# Side-chain swaps in a nanobody against ribonuclease BN

The target is ribonuclease BN from Pseudomonadota.

Target sequence: MNVRVLGCSGAISSASDAAHDPGGTTALLVDEDILIDAGTGVAVLTDDELALVDHVFLTHSHLDHIAYLPLMIDAVGDARDTPVTVHASRATLDILQAHIFNNLIWPDFTRIPSPDAPGVRFEALETGEHVTLNGRTVTGLPARHTVPSMGFAITSDTACLAFSGDTTSNPEFWATVCALPGLRHVIVETAYPDAQIALAHAAHHYCPSLVADDLRGVQMKAELLISHLKPPHGAQILDELRAALPGVSLRALRAGEVLIL

Starting nanobody, numbered sequentially rather than by an antibody scheme: QLQLVESGGGLVQPGGSLRLSCAASGFTFSDYAMAWVRQPHGKGLEYIATINQDSTDIWYSDSVKGRFTISRDNAKNTLYLQMNSLKPEDTAMYYCARLDVGEGGYGSEYKGQGTQVTVSS

The predicted pose of the binder on its target:
């Protein structure tokens, strides 16, 4: 199972930090057919690659995680005979239907070209539920954000990768992922440095001290891959994380890298 | 013109109480999350409490949890900090802060001039 990082930025203006080039906003491609979030990072895919995406899993409805979803559904319509299936919480799917796929912001591809053969199909997936797709299992994980949100665990026969999505302090997430068999990596957001802890709380994101607090007493054997870094704070955030978690293997996630599981 | 004016500081004995106020003007107060920040003399800033627009999401640092209460009155454009069971280590300049909250690309904080709290026997 290959997980390709299409983008892992918290913002579209991250190109100024050459040491931590996160690319576009959050999008992960699992093999050829499963997309985890549809941020601006999707833009690196060719038309042929886009047409192969059968399933999209969304953490939440914020624009930096959905920006390319309407665009890709429109772009692949002529190349596909089957709908793209979007998996997300009912709350997230309802937001997409009301505010995006409403014939105002974007055509309602749940009914185009026809209700029997739509461009996009919505399938509800809640925290703790799972979907298995040709030997790969995607499971909803708990998250705490300003809108309904979840993370995802992606499991092959031999290994597991956990993805936090956007979240603030949430010990339940760590308890859940540390119990996962074969956990190899945890992609966890850390959007703010400790100096901005008030903004981290208000926006429902992590800063390094909040990650360290949640890992207090937790034996983390998996590698932490730090995502959602906000320039110019990327190096500072990583330094603060290393200082707070000296026994934990951690590094920045990079756009274009492939995790082999 | 955006202004945040803190008041209610002073000298208090250990175990005492104070109530800080922050009068906000020059912006629509109810649109913004707010925080209290303190700075002991010669030390860095410590964020101690945050409150969202409608008071449904509140955070406290461990150093003040259970002793301090943040609140707001949107009709009066005022932020409050009720400080109980004060300790000498609570001695600091206390600042009210407006939080301009984005989603990763944007975020800023605007602090007032502060009010001094001194806890001493």
């Amino acid at each position: 199972m290959n997980v390709r990082v299409l983008g892992c930025s918290g913002a579209i203006s991250s190109a100024s930090d050459a040491a931590h080039d996160p690319g576009g906003t959050t999008a992960l491609l699992v093999d050829e057919d499963i997309l985890i979030d549809a941020g601006t990072g999707v833009a690196v895919l060719t038309d042929d690659e886009l047409a192969l995406v059968d399933h999209v899993f969304l953490t939440h409805s914020h624009l930096d995680h959905i920006a390319y979803l309407p665009l890709m559904i429109d772009a692949v319509g002529d190349a596909r005979d089957t709908p793209v299936t979007v998996h997300a919480s009912r709350a997230t799917l309802d937001i997409l239907q009301a505010h995006i796929f409403n014939n105002l912001i974007w055509p309602d591809f749940t009914r185009i070209p026809s209700p029997d053969a739509p461009g996009v199909r919505f399938e509800a997936l809640e925290t703790g539920e799972h979907v298995t797709l040709n030997g790969r299992t995607v499971t909803g994980l708990p998250a705490r954000h300003t809108v309904p949100s979840m993370g995802f665990a992606i499991t092959s026969d031999t290994a597991c990768l956990a993805f936090s999505g956007d979240t603030t302090s949430n010990p339940e997430f760590w308890a859940t992922v540390c119990a996962l068999p074969g956990l190899r990596h945890v992609i966890v957001e850390t959007a703010y440095p400790d100096a901005q802890i008030a903004l981290a709380h208000a926006a429902h994101h992590y800063c390094p001290s909040l990650v360290a607090d949640d890992l207090r007493g937790v034996q983390m054997k998996a590698e932490l891959l730090i995502s959602h870094l906000k320039p110019p704070h990327g190096a500072q955030i990583l330094d603060e994380l290393r200082a707070a978690l000296p026994g934990v293997s951690l590094r920045a996630l990079r756009a274009g890298e492939v995790l082999i599981l | 013109q955006l202004q945040l004016v803190e008041s209610g500081g002073g000298l208090v004995q250990p175990g005492g109480s104070l109530r800080l106020s922050c009068a906000a003007s020059g912006f629509t107060f109810s649109d913004y999350a707010m925080a209290w920040v303190r700075q002991p003399h010669g030390k860095g800033l410590e964020y101690i409490a945050t409150i969202n627009q409608d008071s449904t999401d509140i955070w406290y640092s461990d150093s003040v949890k259970g002793r301090f209460t943040i609140s707001r009155d949107n009709a009066k454009n005022t932020l409050y900090l009720q400080m109980n069971s004060l300790k000498p280590e609570d001695t600091a300049m206390y600042y009210c802060a407006r939080l301009d909250v984005g989603e990763g690309g944007y975020g800023s904080e605007y602090k007032g001039q502060g009010t001094q709290v001194t806890v001493s026997s």

Every structure and outcome here reflects how a prediction model sees the interface, and none comes from an experiment.

1. The first design makes the swap E109→G, removing a binder side chain that rests against target L199. It is predicted to bind much more weakly, so the starting nanobody remains the parent sequence. G109 makes no lasting contact, and binder Y47 and L99 lose their hold on target I197 and A198, respectively. The glutamate's carbon stem probably helps cover this nonpolar stretch of helix, and glycine may also loosen the binder's loop.

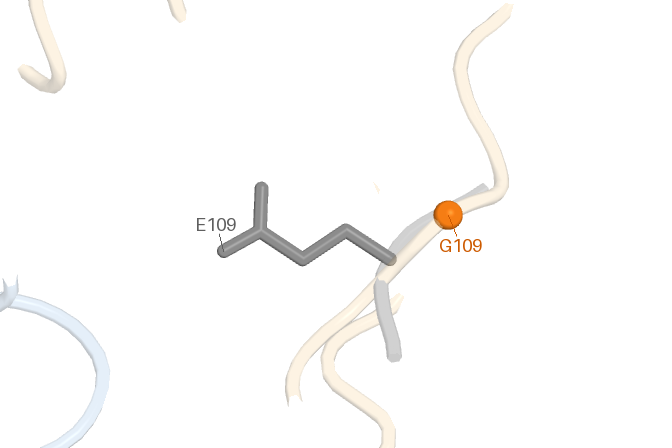
E109→G, with the old binder laid onto the new pose and no target residue near enough to draw; close-ups show old side chains in gray, new ones in orange and target residues in blue. These views use one predicted model apiece and draw its polar contacts as dashes; a bond that most other predictions lack is treated as absent in the text.

2. T50→H replaces a small binder residue that sits against target A198. This swap is expected to hurt badly and is dropped. The model cannot place the binder reliably, so the new contacts are unknown. A plausible reason is that an imidazole ring needs more room than the target helix leaves here.

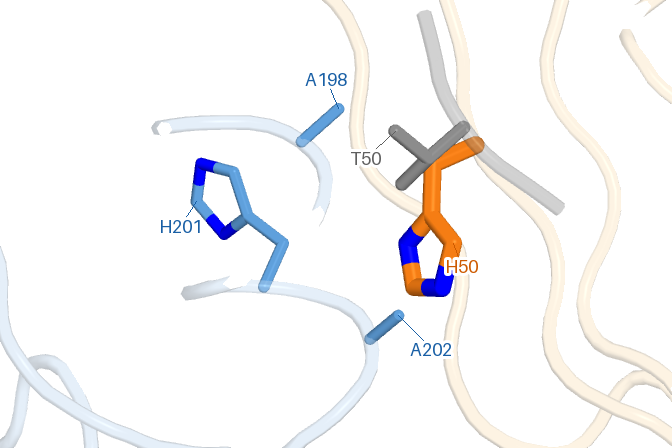
T50→H beside target A198, H201 and A202.

3. G107→A adds a methyl group where the binder only grazes target L199. The design is predicted to bind more weakly, and the parent sequence stands. A107 now presses on that leucine, but binder L99 and E109 both lose contact with it, and binder Y47 leaves target I197. The new contact seems to displace more useful ones.

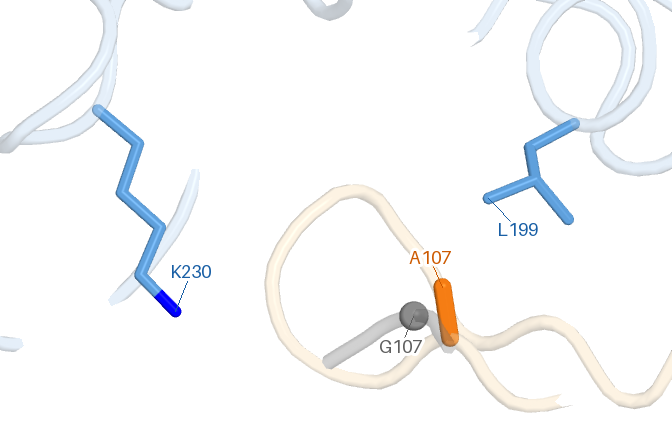
G107→A with target L199 and K230.

4. D57→Y/E103→N replaces two binder acids. D57 hydrogen-bonds to target H204, while E103 hydrogen-bonds to target H62, H145 and H205, close to the like charge of target D166. Predicted binding is far weaker, and neither swap is kept. No dependable pose emerges. Losing the carboxylates that engage the histidines may outweigh any relief of repulsion, though the cost cannot be assigned to either swap alone.

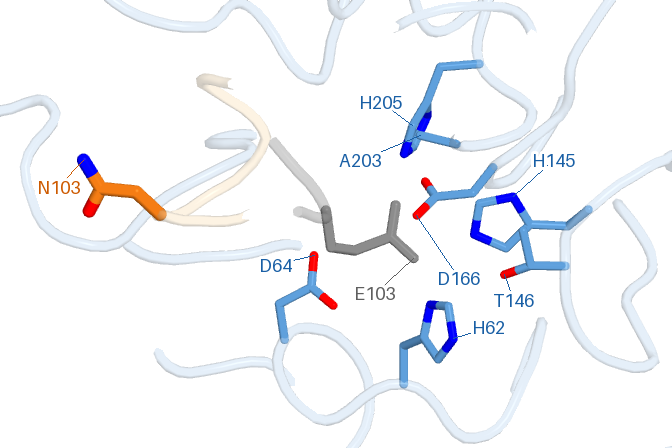
E103→N, laid onto the parent's pose, among target H62, D64, H145, D166 and H205.

5. In G102→R/S108→K, both old residues are marginal at the interface: G102 brushes target Y192 and A203, and S108 brushes target L199. The pair is predicted to bind more tightly and becomes the parent sequence. The new residues touch the target just as lightly as the old. Between them, however, binder G105 gains a backbone hydrogen bond to target K230, and binder Y106 settles against target K230 and H233. The benefit may therefore come from a change in loop shape, caused by either swap or both.

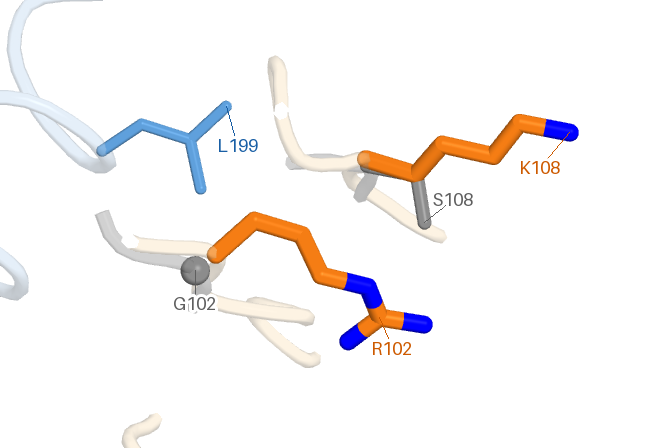
G102→R/S108→K with target L199.

6. S55→P alters a binder position that has no persistent contact with the target. The swap is expected to help and is carried forward. Proline makes no lasting contact either, but nearby binder N52 now lies against target A202 and hydrogen-bonds to its backbone. Because proline restricts backbone rotation, it may hold this loop in a shape that presents the asparagine to the helix.

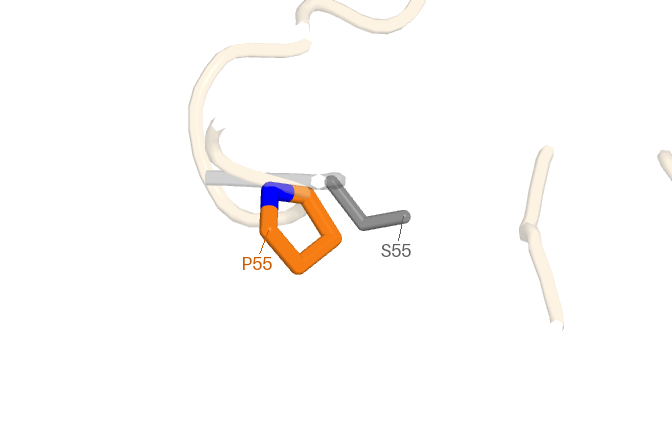
S55→P, with no target residue close enough to be drawn.

7. G105→S adds a small polar side chain to a residue that, in the current parent sequence, only skims target K230. Predicted binding is essentially unchanged, and glycine stays. S105 hydrogen-bonds to that lysine through its backbone, while binder E103 loses its close fit against target H62. The gain and loss may simply offset each other.

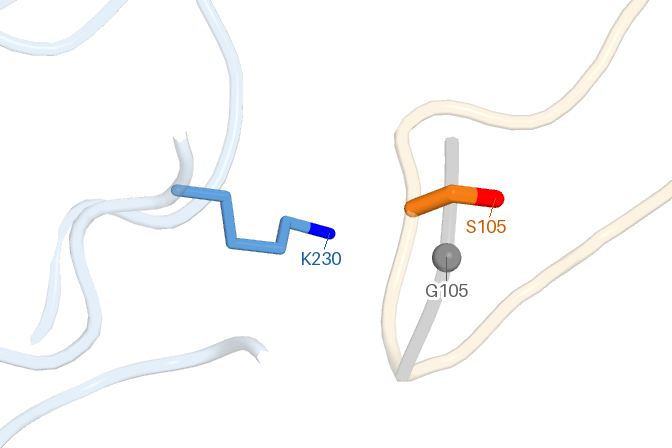
G105→S next to target K230.

8. Y106→I/G107→L puts branched hydrocarbons in place of a tyrosine lying on target P231 and P232 and a glycine grazing target L199. The design is predicted to bind much more weakly and is set aside. I106 has no stable contact, and L107 leans on target L199. Binder E103 regains hydrogen bonds to target H62 and H145, but binder E109 and Y47 lose target L199 and I197, respectively. These losses echo design 3 and suggest crowding at position 107, although the missing tyrosine may contribute.

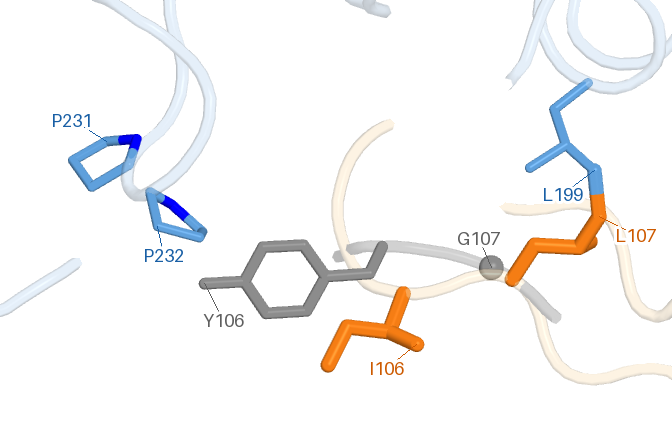
Y106→I/G107→L with target L199, P231 and P232.

9. Y106→D exchanges the same tyrosine, with its ring against target P231 and P232, for a short acid. Tighter binding is predicted, and this design becomes the parent sequence. D106 hydrogen-bonds to target Q196 and H233 and nestles against the histidine. The backbone of binder R102 also bonds to target K230, and that of binder G104 to the backbone of target I12. A compact hydrogen-bond acceptor appears to suit this polar patch and may let the loop's main chain seat more closely.

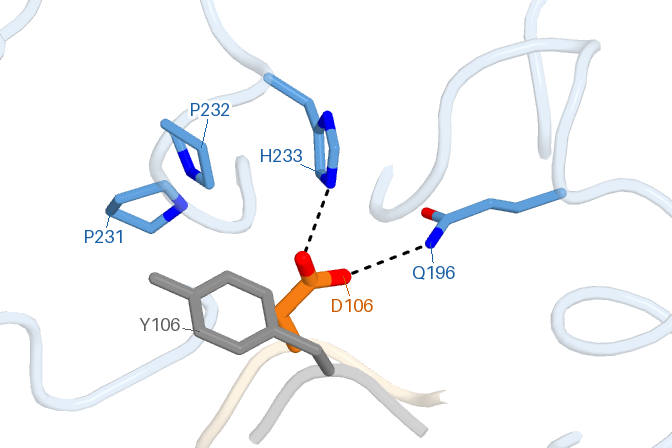
Y106→D among target Q196, P231, P232 and H233.

10. V101→M lengthens a binder side chain that covers target A202 and A203. The change is expected to hurt, so valine is retained. Methionine reaches the same alanines and binder D57 gains close contact with target H204, but binder N52 no longer rests on target A202. This shallow surface probably offers a long, flexible chain little to gain, and the added length may disturb its neighbors.

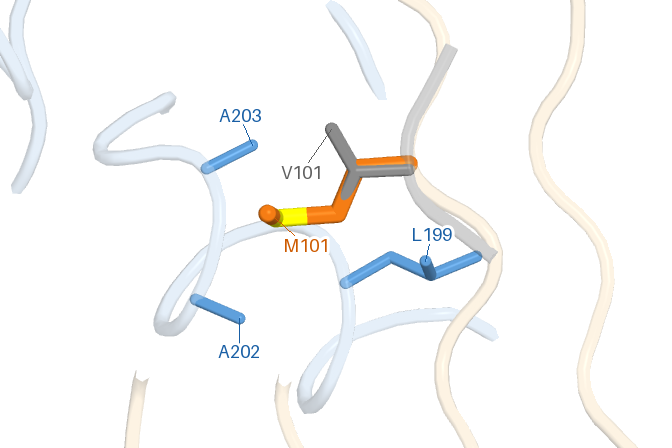
V101→M facing target L199, A202 and A203.

11. D57→L replaces the binder's hydrogen-bond partner for target H204 with a nonpolar residue of similar shape. The design is predicted to bind far more weakly and is discarded. Leucine touches the histidine but cannot hydrogen-bond through its side chain, and binder N52 loses its snug contact with target A202. This single swap suggests that position 57 needs polar chemistry, which is consistent with design 4.

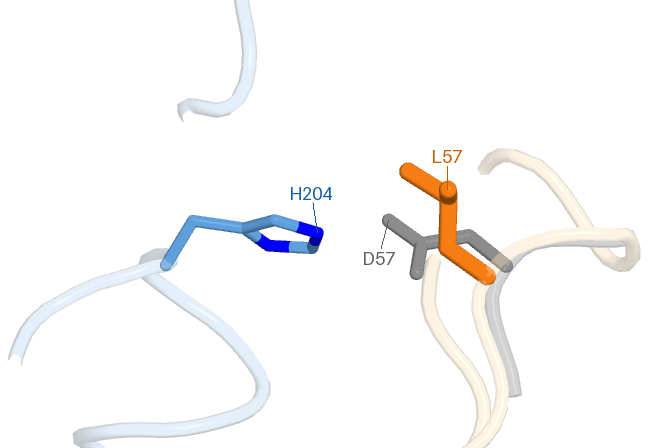
D57→L beside target H204.

12. N52→V/R102→Y changes the asparagine that touches target A202 and bonds to its backbone, along with the arginine whose own backbone bonds to target K230. Together the swaps are expected to hurt, leaving the parent sequence as it is. V52 keeps the contact without the hydrogen bond, while the Y102 backbone bonds to target Y192 and K230. Binder D57 takes over from binder W59 in bonding to target H201, binder L99 regains target L199, and binder G104 loses its bond to target I12. Loss of the asparagine's amide is a likely cause, but the pair does not isolate it.

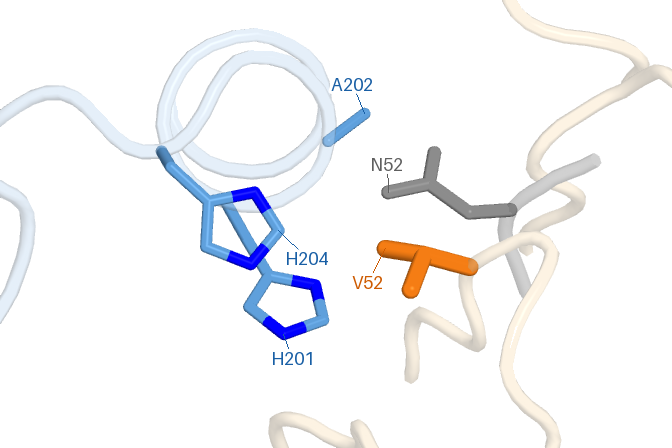
N52→V with target H201, A202 and H204.

13. W59→T/R102→W removes one tryptophan and introduces another. Binder W59 spans target I197 and H201 and hydrogen-bonds to the latter, while binder R102 reaches target K230 through its backbone. The design is predicted to bind about as tightly as the parent sequence and is not adopted. T59 only touches the histidine, and W102 preserves the backbone bond. Binder Y47, T50 and L99 pick up target H201, A202 and L199, respectively, while binder T50, V101 and G104 let go of target A198, A202 and I12. This rearrangement may compensate for the lost ring, or the two swaps may have opposing effects.

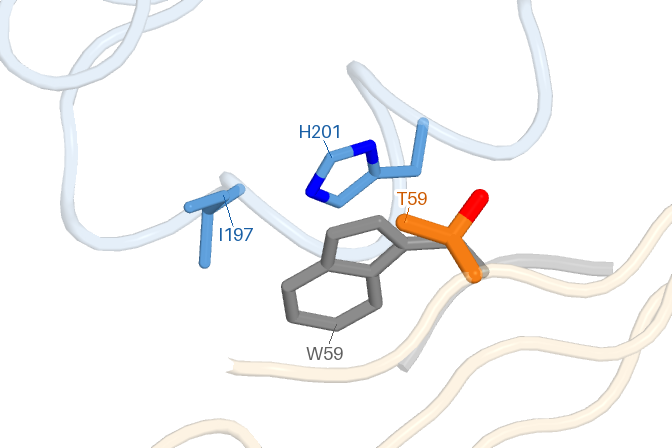
W59→T alongside target I197 and H201.

14. N52→G/I58→K removes the side chain bonded to the backbone of target A202 and adds a charge at a binder position with no lasting contact. Weaker binding is predicted, and both swaps are left behind. Neither new residue engages the target steadily, though binder D57 gains close contact with target H204. As in design 12, the result points toward a useful role for N52, but a second swap again clouds the inference.

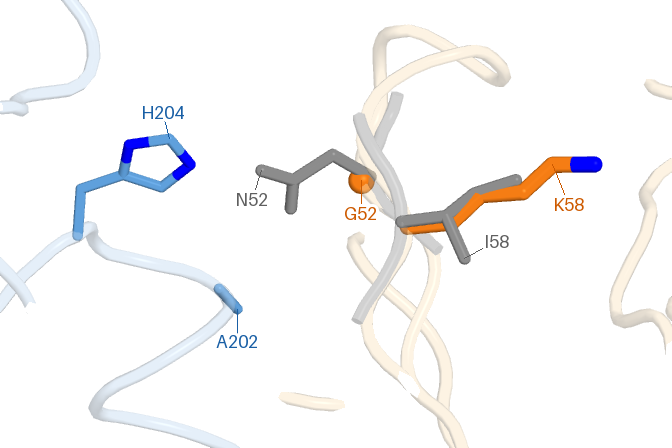
N52→G/I58→K with target A202 and H204.

15. A35→G trims a binder residue that only just reaches target A198. It is expected neither to help nor to hurt, and alanine remains. G35 has no steady contact, and binder Y47 loses target I197. Both contacts seem dispensable here, which suggests that the same Y47 loss does not by itself explain designs 1, 3 and 8.

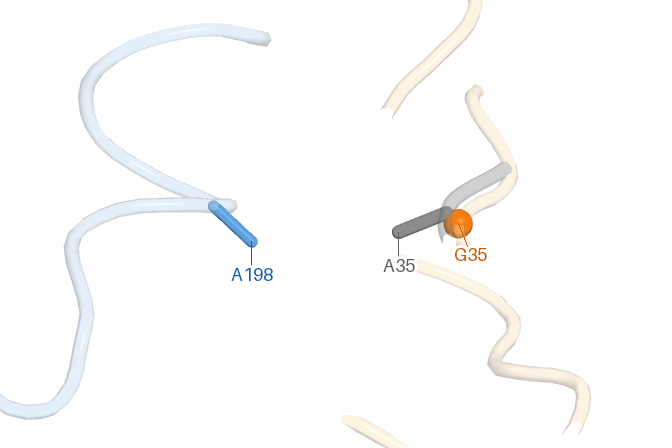
A35→G near target A198.

The best sequence overall is design 9, which carries S55→P/G102→R/Y106→D/S108→K. It is predicted to bind much more tightly than the starting nanobody, and its interface is modelled with confidence.

Final sequence: QLQLVESGGGLVQPGGSLRLSCAASGFTFSDYAMAWVRQPHGKGLEYIATINQDPTDIWYSDSVKGRFTISRDNAKNTLYLQMNSLKPEDTAMYYCARLDVREGGDGKEYKGQGTQVTVSS

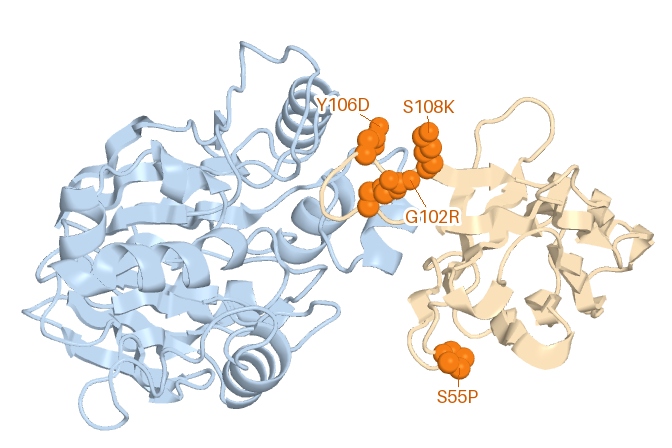
The whole final complex, with the target in pale blue, the binder in pale orange and side chains that differ from the start as orange spheres.

The predictions favor a binder that covers the target helix from I197 to A203 without crowding it. Binder Y47, T50, W59, L99, V101 and E109 supply that cover. Compact side chains are preferred at 50 and 101, and glutamate is strongly preferred to glycine at 109. W59 appears replaceable, at least alongside R102→W.

Around this patch, the predictions favor polar partners: binder D57 for target H204, binder E103 for target H205, binder D106 for target Q196 and H233, and probably binder N52 for the backbone of target A202. The binder's main chain from 102 to 105 engages target K230 and I12, while binder P55 and the R102/K108 pair seem to help through loop shape. The changes to avoid in the binder are extra bulk at 50 or 101, a side chain at 107, a nonpolar residue at 57, and removal of the side chain at 109 or, less certainly, at 52.